The target was a PAS domain-containing protein from Rhodospirillales, and the sequence used may represent just one domain of it. Its binding site spanned helices, strands and loops, with a hydrophobic patch bordered by acidic and basic side chains.

Target sequence: MIEQSTMATLASFSLPESAAPKIKALHDYWQSIHPAAGVLPGRRHFDPIDIPELLPSIWMIDVQRAPRRFRFRLVGTEIVKFTGRDVTGRWLDEVYPDYEKTEAYSMHRDCAETGRPGYRKSGVLSNPRRGRVEAERLYLPLAEDGHTVNIVLVMTLYSGEPSPRRL

The starting design, a 78-residue minibinder: MSKKLERILINIAEYVKWQIEDNGLSPEEFEKSKKEFFKRWQRKKAAKYGLSEEEKKELERIIEELVRFKKLFTFLSK

This is the structural model for those sequences.
């Protein structure tokens, strides 16, 4: 039966060796803040002062469960600069009308339901001034009670043609 | 300002922006909370950068001005 193999694949997360240094750094940080084996970190364990250089590329999604719905809690400045708008506080299904049909929804849902990280490097973005741009994303669960995911922490790094914004 | 100090300033500004947004603070509410934010920064980061007392005060002053004049996002967008 193929379904059990799919579940096992989702359970055995690892980052590829080619993952960006900032992606690896955030994953390492998230691992380091686990309060115990089998207990997820919550928002209270995530301390922005430990990783200020990563914050511009990070955004948070609040998870509502009854009914299941996702809302932008916070959007890092590099993401706002790329998209041209700050959607903090908005519901994802209101910003993206077909949200539940997107790969992003599947990644958010899977992270929230399984409590396991997700990683995706694809999603070619067309930009009239910048051409083709790829997005590299890491999805990390946070659970205030240690078990029920209530925040999905996402890092997004854009690559492709040079950005006019520089560090 | 040196490239090292500028990079440190950017890191502080990102941290402060994150705290403002995560807590939903207005610039006025930041002014009430800033001593605690800067105490945390000093304790966790300032010694690691090897900053003098004058450098620490100057960086904090710049951040306070950026928040007060609503220039924090503009600064970080450069």
């Amino acid at each position: 039966m193929i379904e059990q193999s799919t579940m096992a694949t989702l359970a055995s997360f690892s980052l590829p060796e080619s993952a960006a240094p900032k992606i690896k750094a955030l994953h390492d940080y998230w691992q380091s803040i686990h309060p115990a084996a089998g207990v997820l970190p919550g928002r209270r364990h995530f301390d922005p002062i430990d990783i200020p250089e990563l914050l511009p590329s990070i955004w948070m999604i609040d998870v509502q469960r009854a009914p299941r719905r996702f809302r932008f809690r916070l959007v890092g400045t590099e993401i706002v600069k790329f998209t041209g708008r700050d959607v903090t506080g908005r519901w994802l299904d209101e910003v993206y009308p077909d949200y539940e049909k997107t790969e992003a929804y599947s990644m958010h849902r899977d992270c929230a339901e399984t409590g396991r990280p997700g990683y995706r490097k694809s999603g070619v973005l067309s930009n009239p001034r910048r051409g083709r741009v790829e997005a590299e994303r890491l999805y990390l669960p946070l659970a205030e009670d240690g078990h029920t995911v209530n925040i999905v922490l996402v890092m997004t790094l854009y690559s492709g043609e040079p950005s006019p914004r520089r560090l | 300002m040196s490239k090292k100090l500028e990079r440190i300033l950017i890191n502080i500004a990102e941290y402060v922006k994150w705290q403002i947004e995560d807590n939903g603070l207005s610039p006025e509410e930041f002014e009430k909370s800033k001593k605690e934010f800067f105490k945390r920064w000093q304790r966790k980061k300032a010694a690691k950068y090897g900053l003098s007392e004058e450098e620490k005060k100057e960086l904090e002053r710049i951040i306070e001005e950026l928040v007060r004049f609503k220039k924090l996002f503009t600064f970080l967008s450069k």

The binder's first helix lay across the site, setting Trp18 against the hydrophobic patch and Glu14 beside the target's Thr77. Its second helix brought Arg40 and Lys44 to the acidic edge, and its fourth touched the target's Val80. All structures and binding changes here came from computational predictions rather than measurements. Each mutant was compared with the baseline, meaning the best design up to that point.

## Mutant 1: Ser52Thr

Ser52Thr left predicted affinity about the same. This position lay in a binder loop, where neither serine nor threonine made lasting contact with the target, so the extra methyl group apparently had nothing to engage. The starting design remained the baseline.

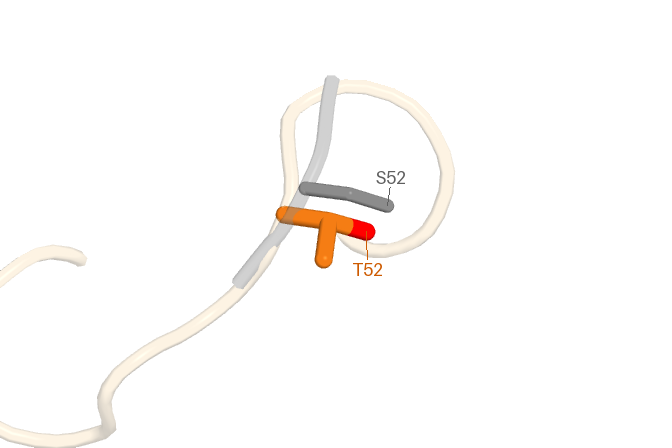
Ser52Thr, with the old side chain in gray and the new one in orange; target residues, blue in the close-ups, are too distant to appear here. Only one of the repeated predictions is pictured each time, with dashes for its possible hydrogen bonds; only those that persist from model to model count as bonds in the text.

## Mutant 2: Asn11Glu

Predicted affinity hardly moved with Asn11Glu, in the first helix. Glutamate rested on the target's Pro52 as asparagine had, but placed a negative charge near its Glu53, while the binder's Lys45 lost contact with the target's Asp50. Neither change appeared to cost much, and Asn11 stayed.

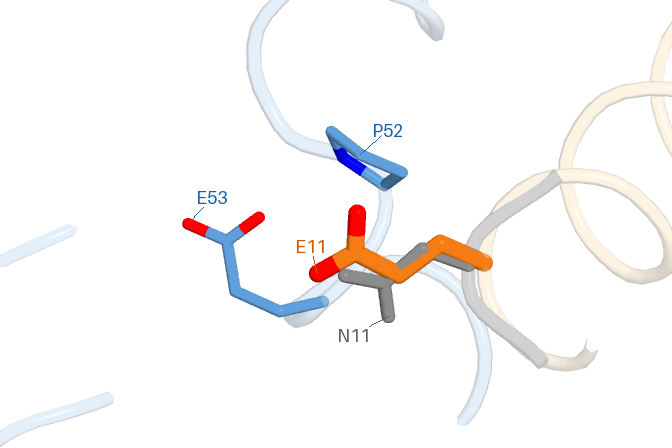
Asn11Glu beside the target's Pro52 and Glu53.

## Mutant 3: Gln19Val

The Gln19Val mutant was a better predicted binder and became the baseline. Glutamine, in the first helix, had only grazed the target's Arg43 and Pro48, and valine made no persistent contact with the target. The binder's Lys45 also let go of the target's Asp50. The contacts did not explain the improvement.

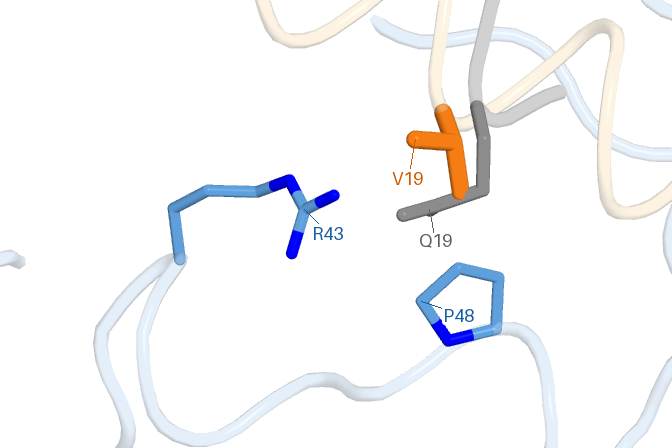
Gln19Val with the target's Arg43 and Pro48.

## Mutant 4: Lys44His

With Lys44His, predicted affinity decreased. From the second helix, lysine had formed salt bridges with the target's Asp47 and Asp50 while lying against Ile49. Histidine preserved only the Ile49 contact, probably because it is shorter and mostly uncharged at neutral pH. Lysine was retained.

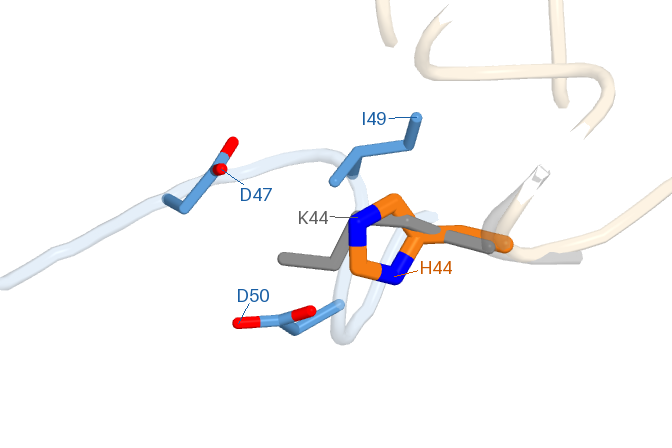
Lys44His with the target's Asp47, Ile49 and Asp50.

## Mutant 5: Glu14Asp

Glu14Asp was predicted to bind far worse and was discarded. Glutamate had reached from the first helix to the target's Leu55, Pro56 and Thr77, hydrogen bonding with both the side chain and backbone of that threonine. The mutant could not be placed reliably on the target. Aspartate has the same charge but is one methylene shorter, suggesting that reach mattered here.

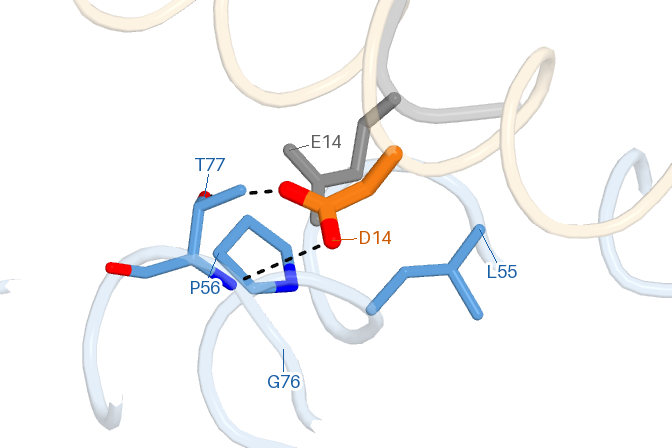
Glu14Asp near the target's Leu55, Pro56, Gly76 and Thr77.

## Mutant 6: Lys44Met

Predicted affinity was much lower for Lys44Met. Methionine resembles lysine's long, flexible chain but lacks the charge that had paired with the target's Asp47 and Asp50. No dependable bound structure emerged, so the cause was uncertain, though the outcome was consistent with a need for those salt bridges. The baseline was unchanged.

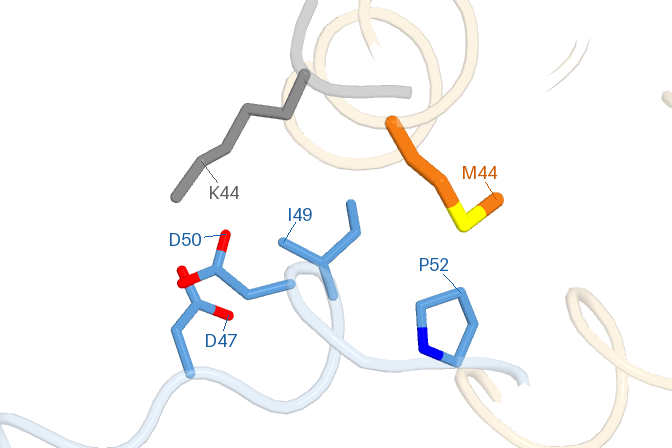
Lys44Met near the target's Asp47, Ile49, Asp50 and Pro52.

## Mutant 7: Trp18Met

Trp18Met was expected to reduce affinity sharply and was dropped. Tryptophan had nestled among the target's Phe46, Pro48, Leu55, Ile58, Met60 and Leu74, whereas the mutant's position on the target was uncertain. Methionine is also hydrophobic, but its slender chain probably could not cover the same surface as a broad, rigid indole ring.

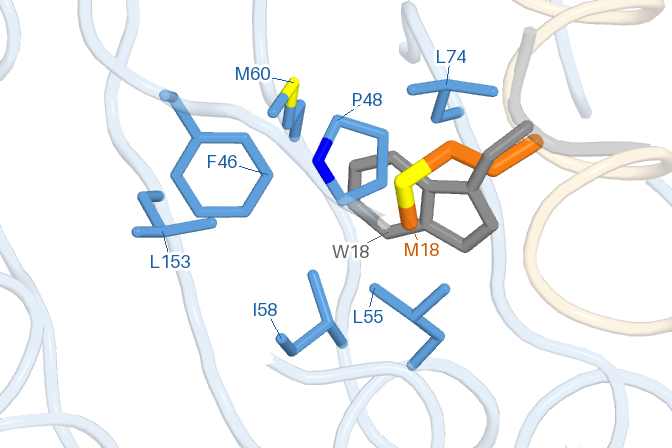
Trp18Met among the target's Phe46, Pro48, Leu55, Ile58, Met60 and Leu74.

## Mutant 8: Leu76Phe

Leu76Phe made a poorer predicted binder. Leucine, in the binder's fourth helix, had leaned against the target's Thr77. A larger, flat ring may have fitted awkwardly there, although the modelled complex was too uncertain to show this. Leucine stayed in place.

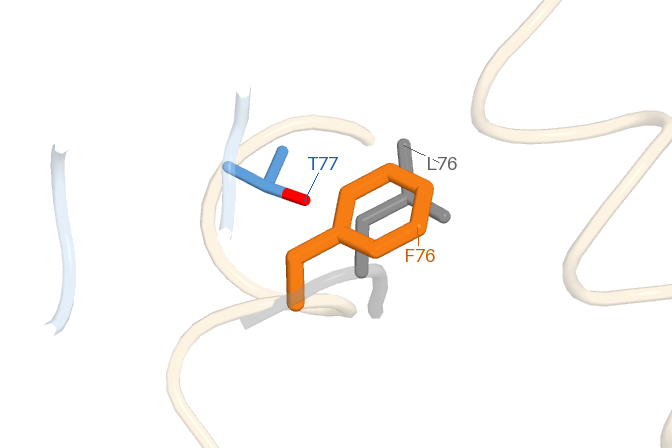
Leu76Phe next to the target's Thr77.

## Mutant 9: Trp18Leu

Predicted affinity decreased steeply with Trp18Leu, and tryptophan was kept. As with methionine, no trustworthy binding arrangement replaced the original contacts with the target's hydrophobic patch. Leucine is branched and nonpolar but much smaller than tryptophan, again suggesting that hydrophobicity alone was insufficient.

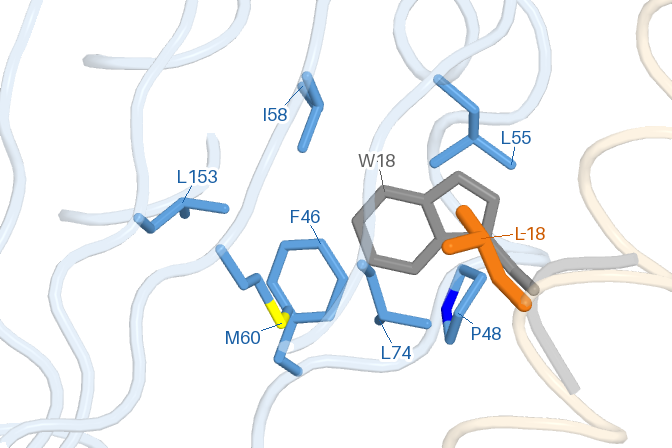
Trp18Leu with the target's Phe46, Pro48, Leu55, Ile58, Met60 and Leu74.

## Mutant 10: Tyr15Lys

The Tyr15Lys mutant was a far poorer predicted binder and was set aside. Tyrosine, in the first helix, had covered the target's Pro48 and Ile49, and with lysine it was unclear how the binder would sit. Aromatic rings pack well against proline and aliphatic side chains, so a flexible, charged residue was probably a poor match for this surface.

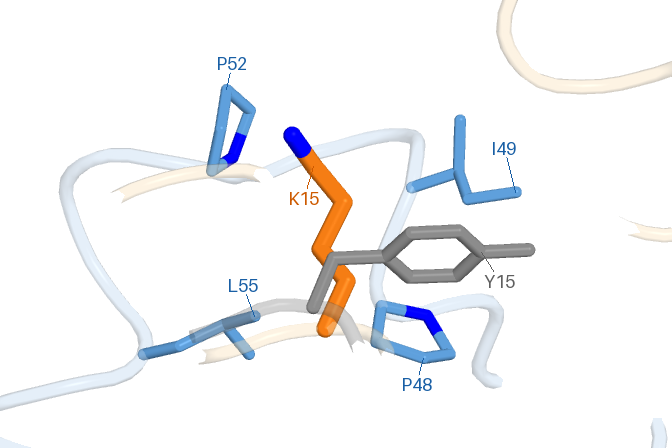
Tyr15Lys near the target's Pro48, Ile49, Pro52 and Leu55.

## Mutant 11: Ser77Leu

Ser77Leu was expected to enhance affinity, and it joined Gln19Val in the baseline. Serine, in the binder's fourth helix, had merely brushed the target's Lys81. Leucine settled against both Val80 and Lys81, and the binder's Lys45 regained contact with the target's Asp50. The larger nonpolar side chain likely helped by burying more surface along this target helix.

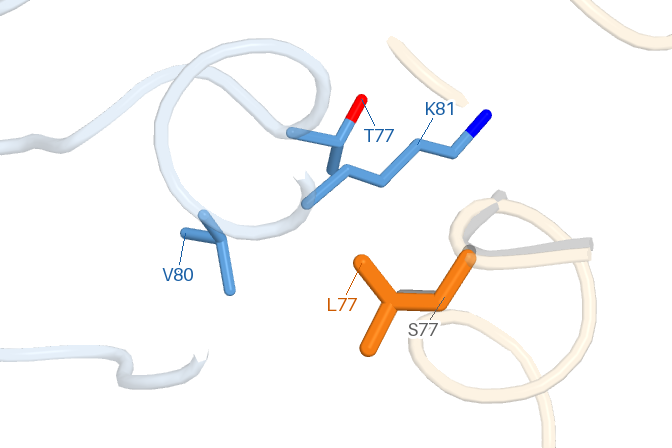
Ser77Leu with the target's Thr77, Val80 and Lys81.

## Mutant 12: Trp18Phe

For Trp18Phe, predicted affinity was far lower. Phenylalanine touched most of tryptophan's partners but missed the target's Ile58. Elsewhere, the binder's Lys45 and Leu77 lost their contacts with the target's Asp50 and Val80, respectively, and the binder's Leu76 backbone lost a hydrogen bond to the target's Lys81. The smaller ring may have seated the whole binder less well, and Trp18 remained.

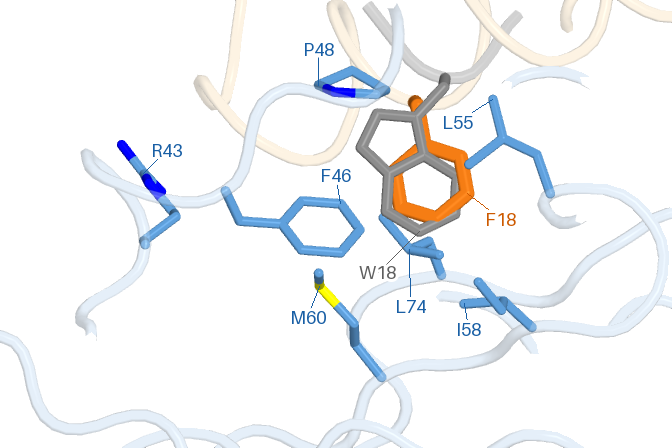
Trp18Phe among the target's Phe46, Pro48, Leu55, Ile58, Met60 and Leu74.

## Mutant 13: Glu21Ala

Glu21Ala was predicted to bind much worse and was not adopted. Glutamate, in the first helix, had touched the target's Leu74 while sitting near the similarly charged Asp86. Alanine removed that potential repulsion and still reached Leu74. However, the binder's Glu14 lost its contact with the target's Leu55 and its hydrogen bond to the Thr77 backbone, while the binder's Lys17 lost its bond to the target's Val75 backbone. So small a side chain may have let the helix shift.

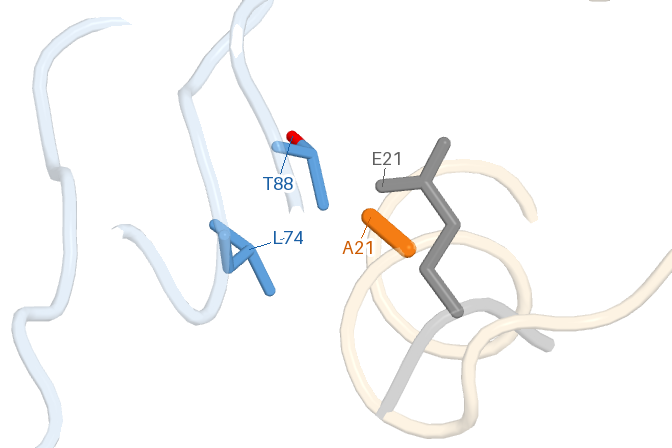
Glu21Ala beside the target's Leu74 and Thr88.

## Mutant 14: Lys17Tyr

Predicted affinity increased with Lys17Tyr, which was carried into the baseline. From the first helix, lysine had touched the target's Thr77 and hydrogen bonded to the backbone of Val75. Tyrosine did both and added packing against Leu74, plausibly because it combines a broad ring with a polar tip. The binder's Glu21 was also no longer close to the target's Asp86, which may have contributed.

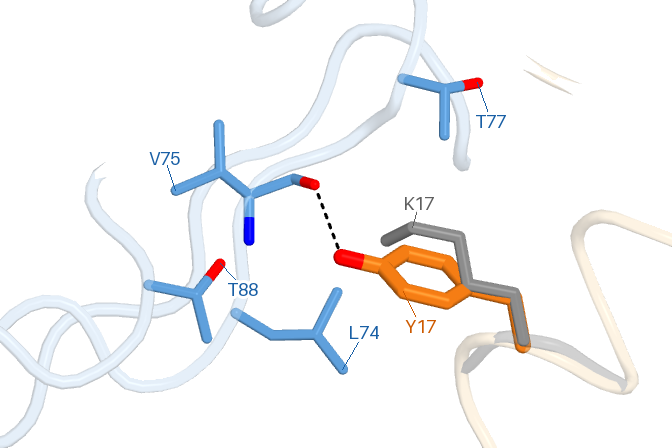
Lys17Tyr with the target's Leu74, Val75, Thr77 and Thr88.

## Mutant 15: Trp18Phe

Trp18Phe, now on the baseline containing Tyr17, was again expected to reduce affinity greatly and was rejected. This time phenylalanine reached all of tryptophan's partners, including Ile58. Yet the binder's Asn11 parted from the target's Glu53, and its Glu14 lost both the Leu55 contact and the hydrogen bond to the Thr77 backbone. Touching the same residues apparently did not amount to filling the same space.

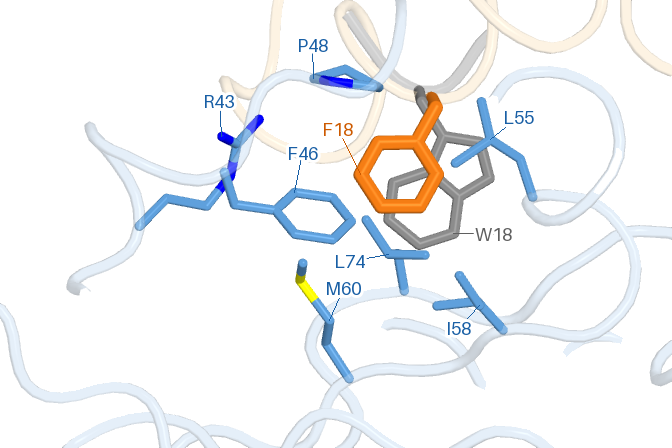
Trp18Phe with the target's Phe46, Pro48, Leu55, Ile58, Met60 and Leu74.

## Mutant 16: Glu21Val

Glu21Val was predicted to bind about as well as the baseline, which kept its glutamate. Both side chains rested on the target's Leu74. Together with the alanine result, this suggested that some bulk mattered more than charge, although the two substitutions were made on different baselines.

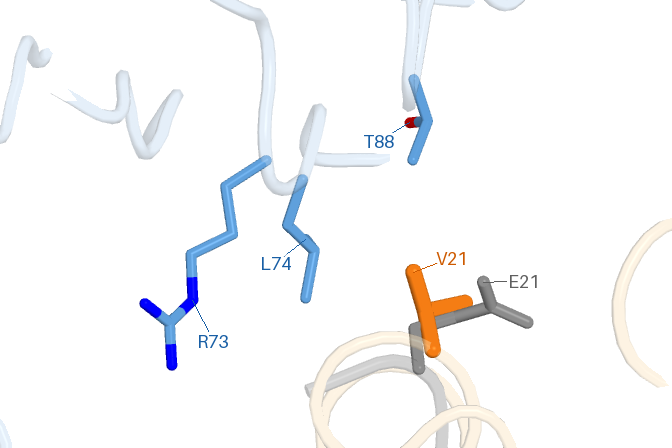
Glu21Val near the target's Arg73, Leu74 and Thr88.

## Mutant 17: Lys44Ile

Lys44Ile produced a much poorer predicted binder and was not kept. Isoleucine held on to the target's Ile49 but could not form salt bridges with Asp47 and Asp50. The binder's Trp18 gained a hydrogen bond to the target's Leu55 backbone, while its Asn11 lost contact with the target's Glu53. As with histidine and methionine, the missing positive charge was the likeliest explanation.

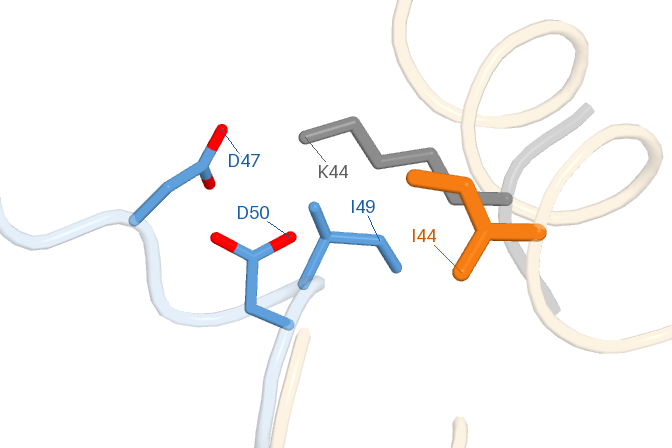
Lys44Ile with the target's Asp47, Ile49 and Asp50.

## What the predictions favored

The best design combined Gln19Val, Ser77Leu and Lys17Tyr. It was predicted to bind far better than the starting design, and its interface was modelled with confidence.

Final sequence: MSKKLERILINIAEYVYWVIEDNGLSPEEFEKSKKEFFKRWQRKKAAKYGLSEEEKKELERIIEELVRFKKLFTFLLK

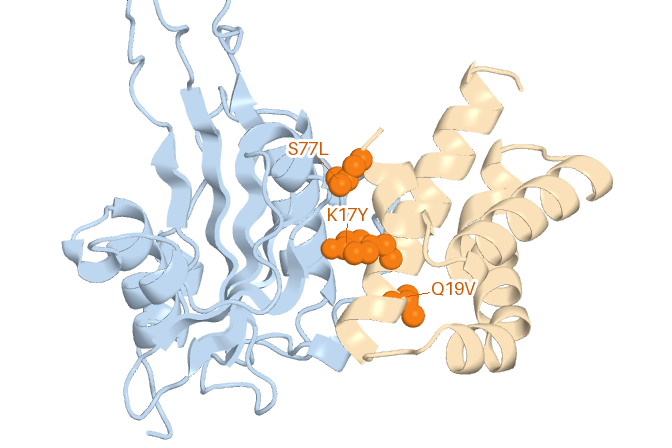
The final complex, with the target in pale blue, the binder in pale orange and the side chains that differ from the start as orange spheres.

At the center of the interface, the predictions favored tryptophan at binder position 18, against the target's Phe46, Pro48, Leu55, Ile58, Met60 and Leu74. Around it, they favored Tyr15 over the target's Pro48 and Ile49, Tyr17 beside Leu74 and the Val75 backbone, and Glu14 with enough length to hydrogen bond to Thr77. Binder position 21 accepted glutamate or valine against the target's Leu74.

At the acidic edge, the preference was for the long, positively charged Lys44, bridging the target's Asp47 and Asp50. The binder's Arg40 also paired with Asp47, and its Asp22 with the target's Arg43 and Arg73, although neither was varied. In the fourth helix, leucines at binder positions 76 and 77 suited the target's surface around Thr77 and Val80, where Leu77 sat in the final model. Valine was preferred to glutamine at binder position 19 for reasons the contacts left open.

The predictions argued against shrinking the binder's Trp18, shortening Glu14, trimming Glu21 to alanine, trading Tyr15 for lysine or enlarging Leu76 to phenylalanine, and against removing the charge of Lys44. Overall, they favored preserving the aromatic center and its polar anchors while adding packing at the margins.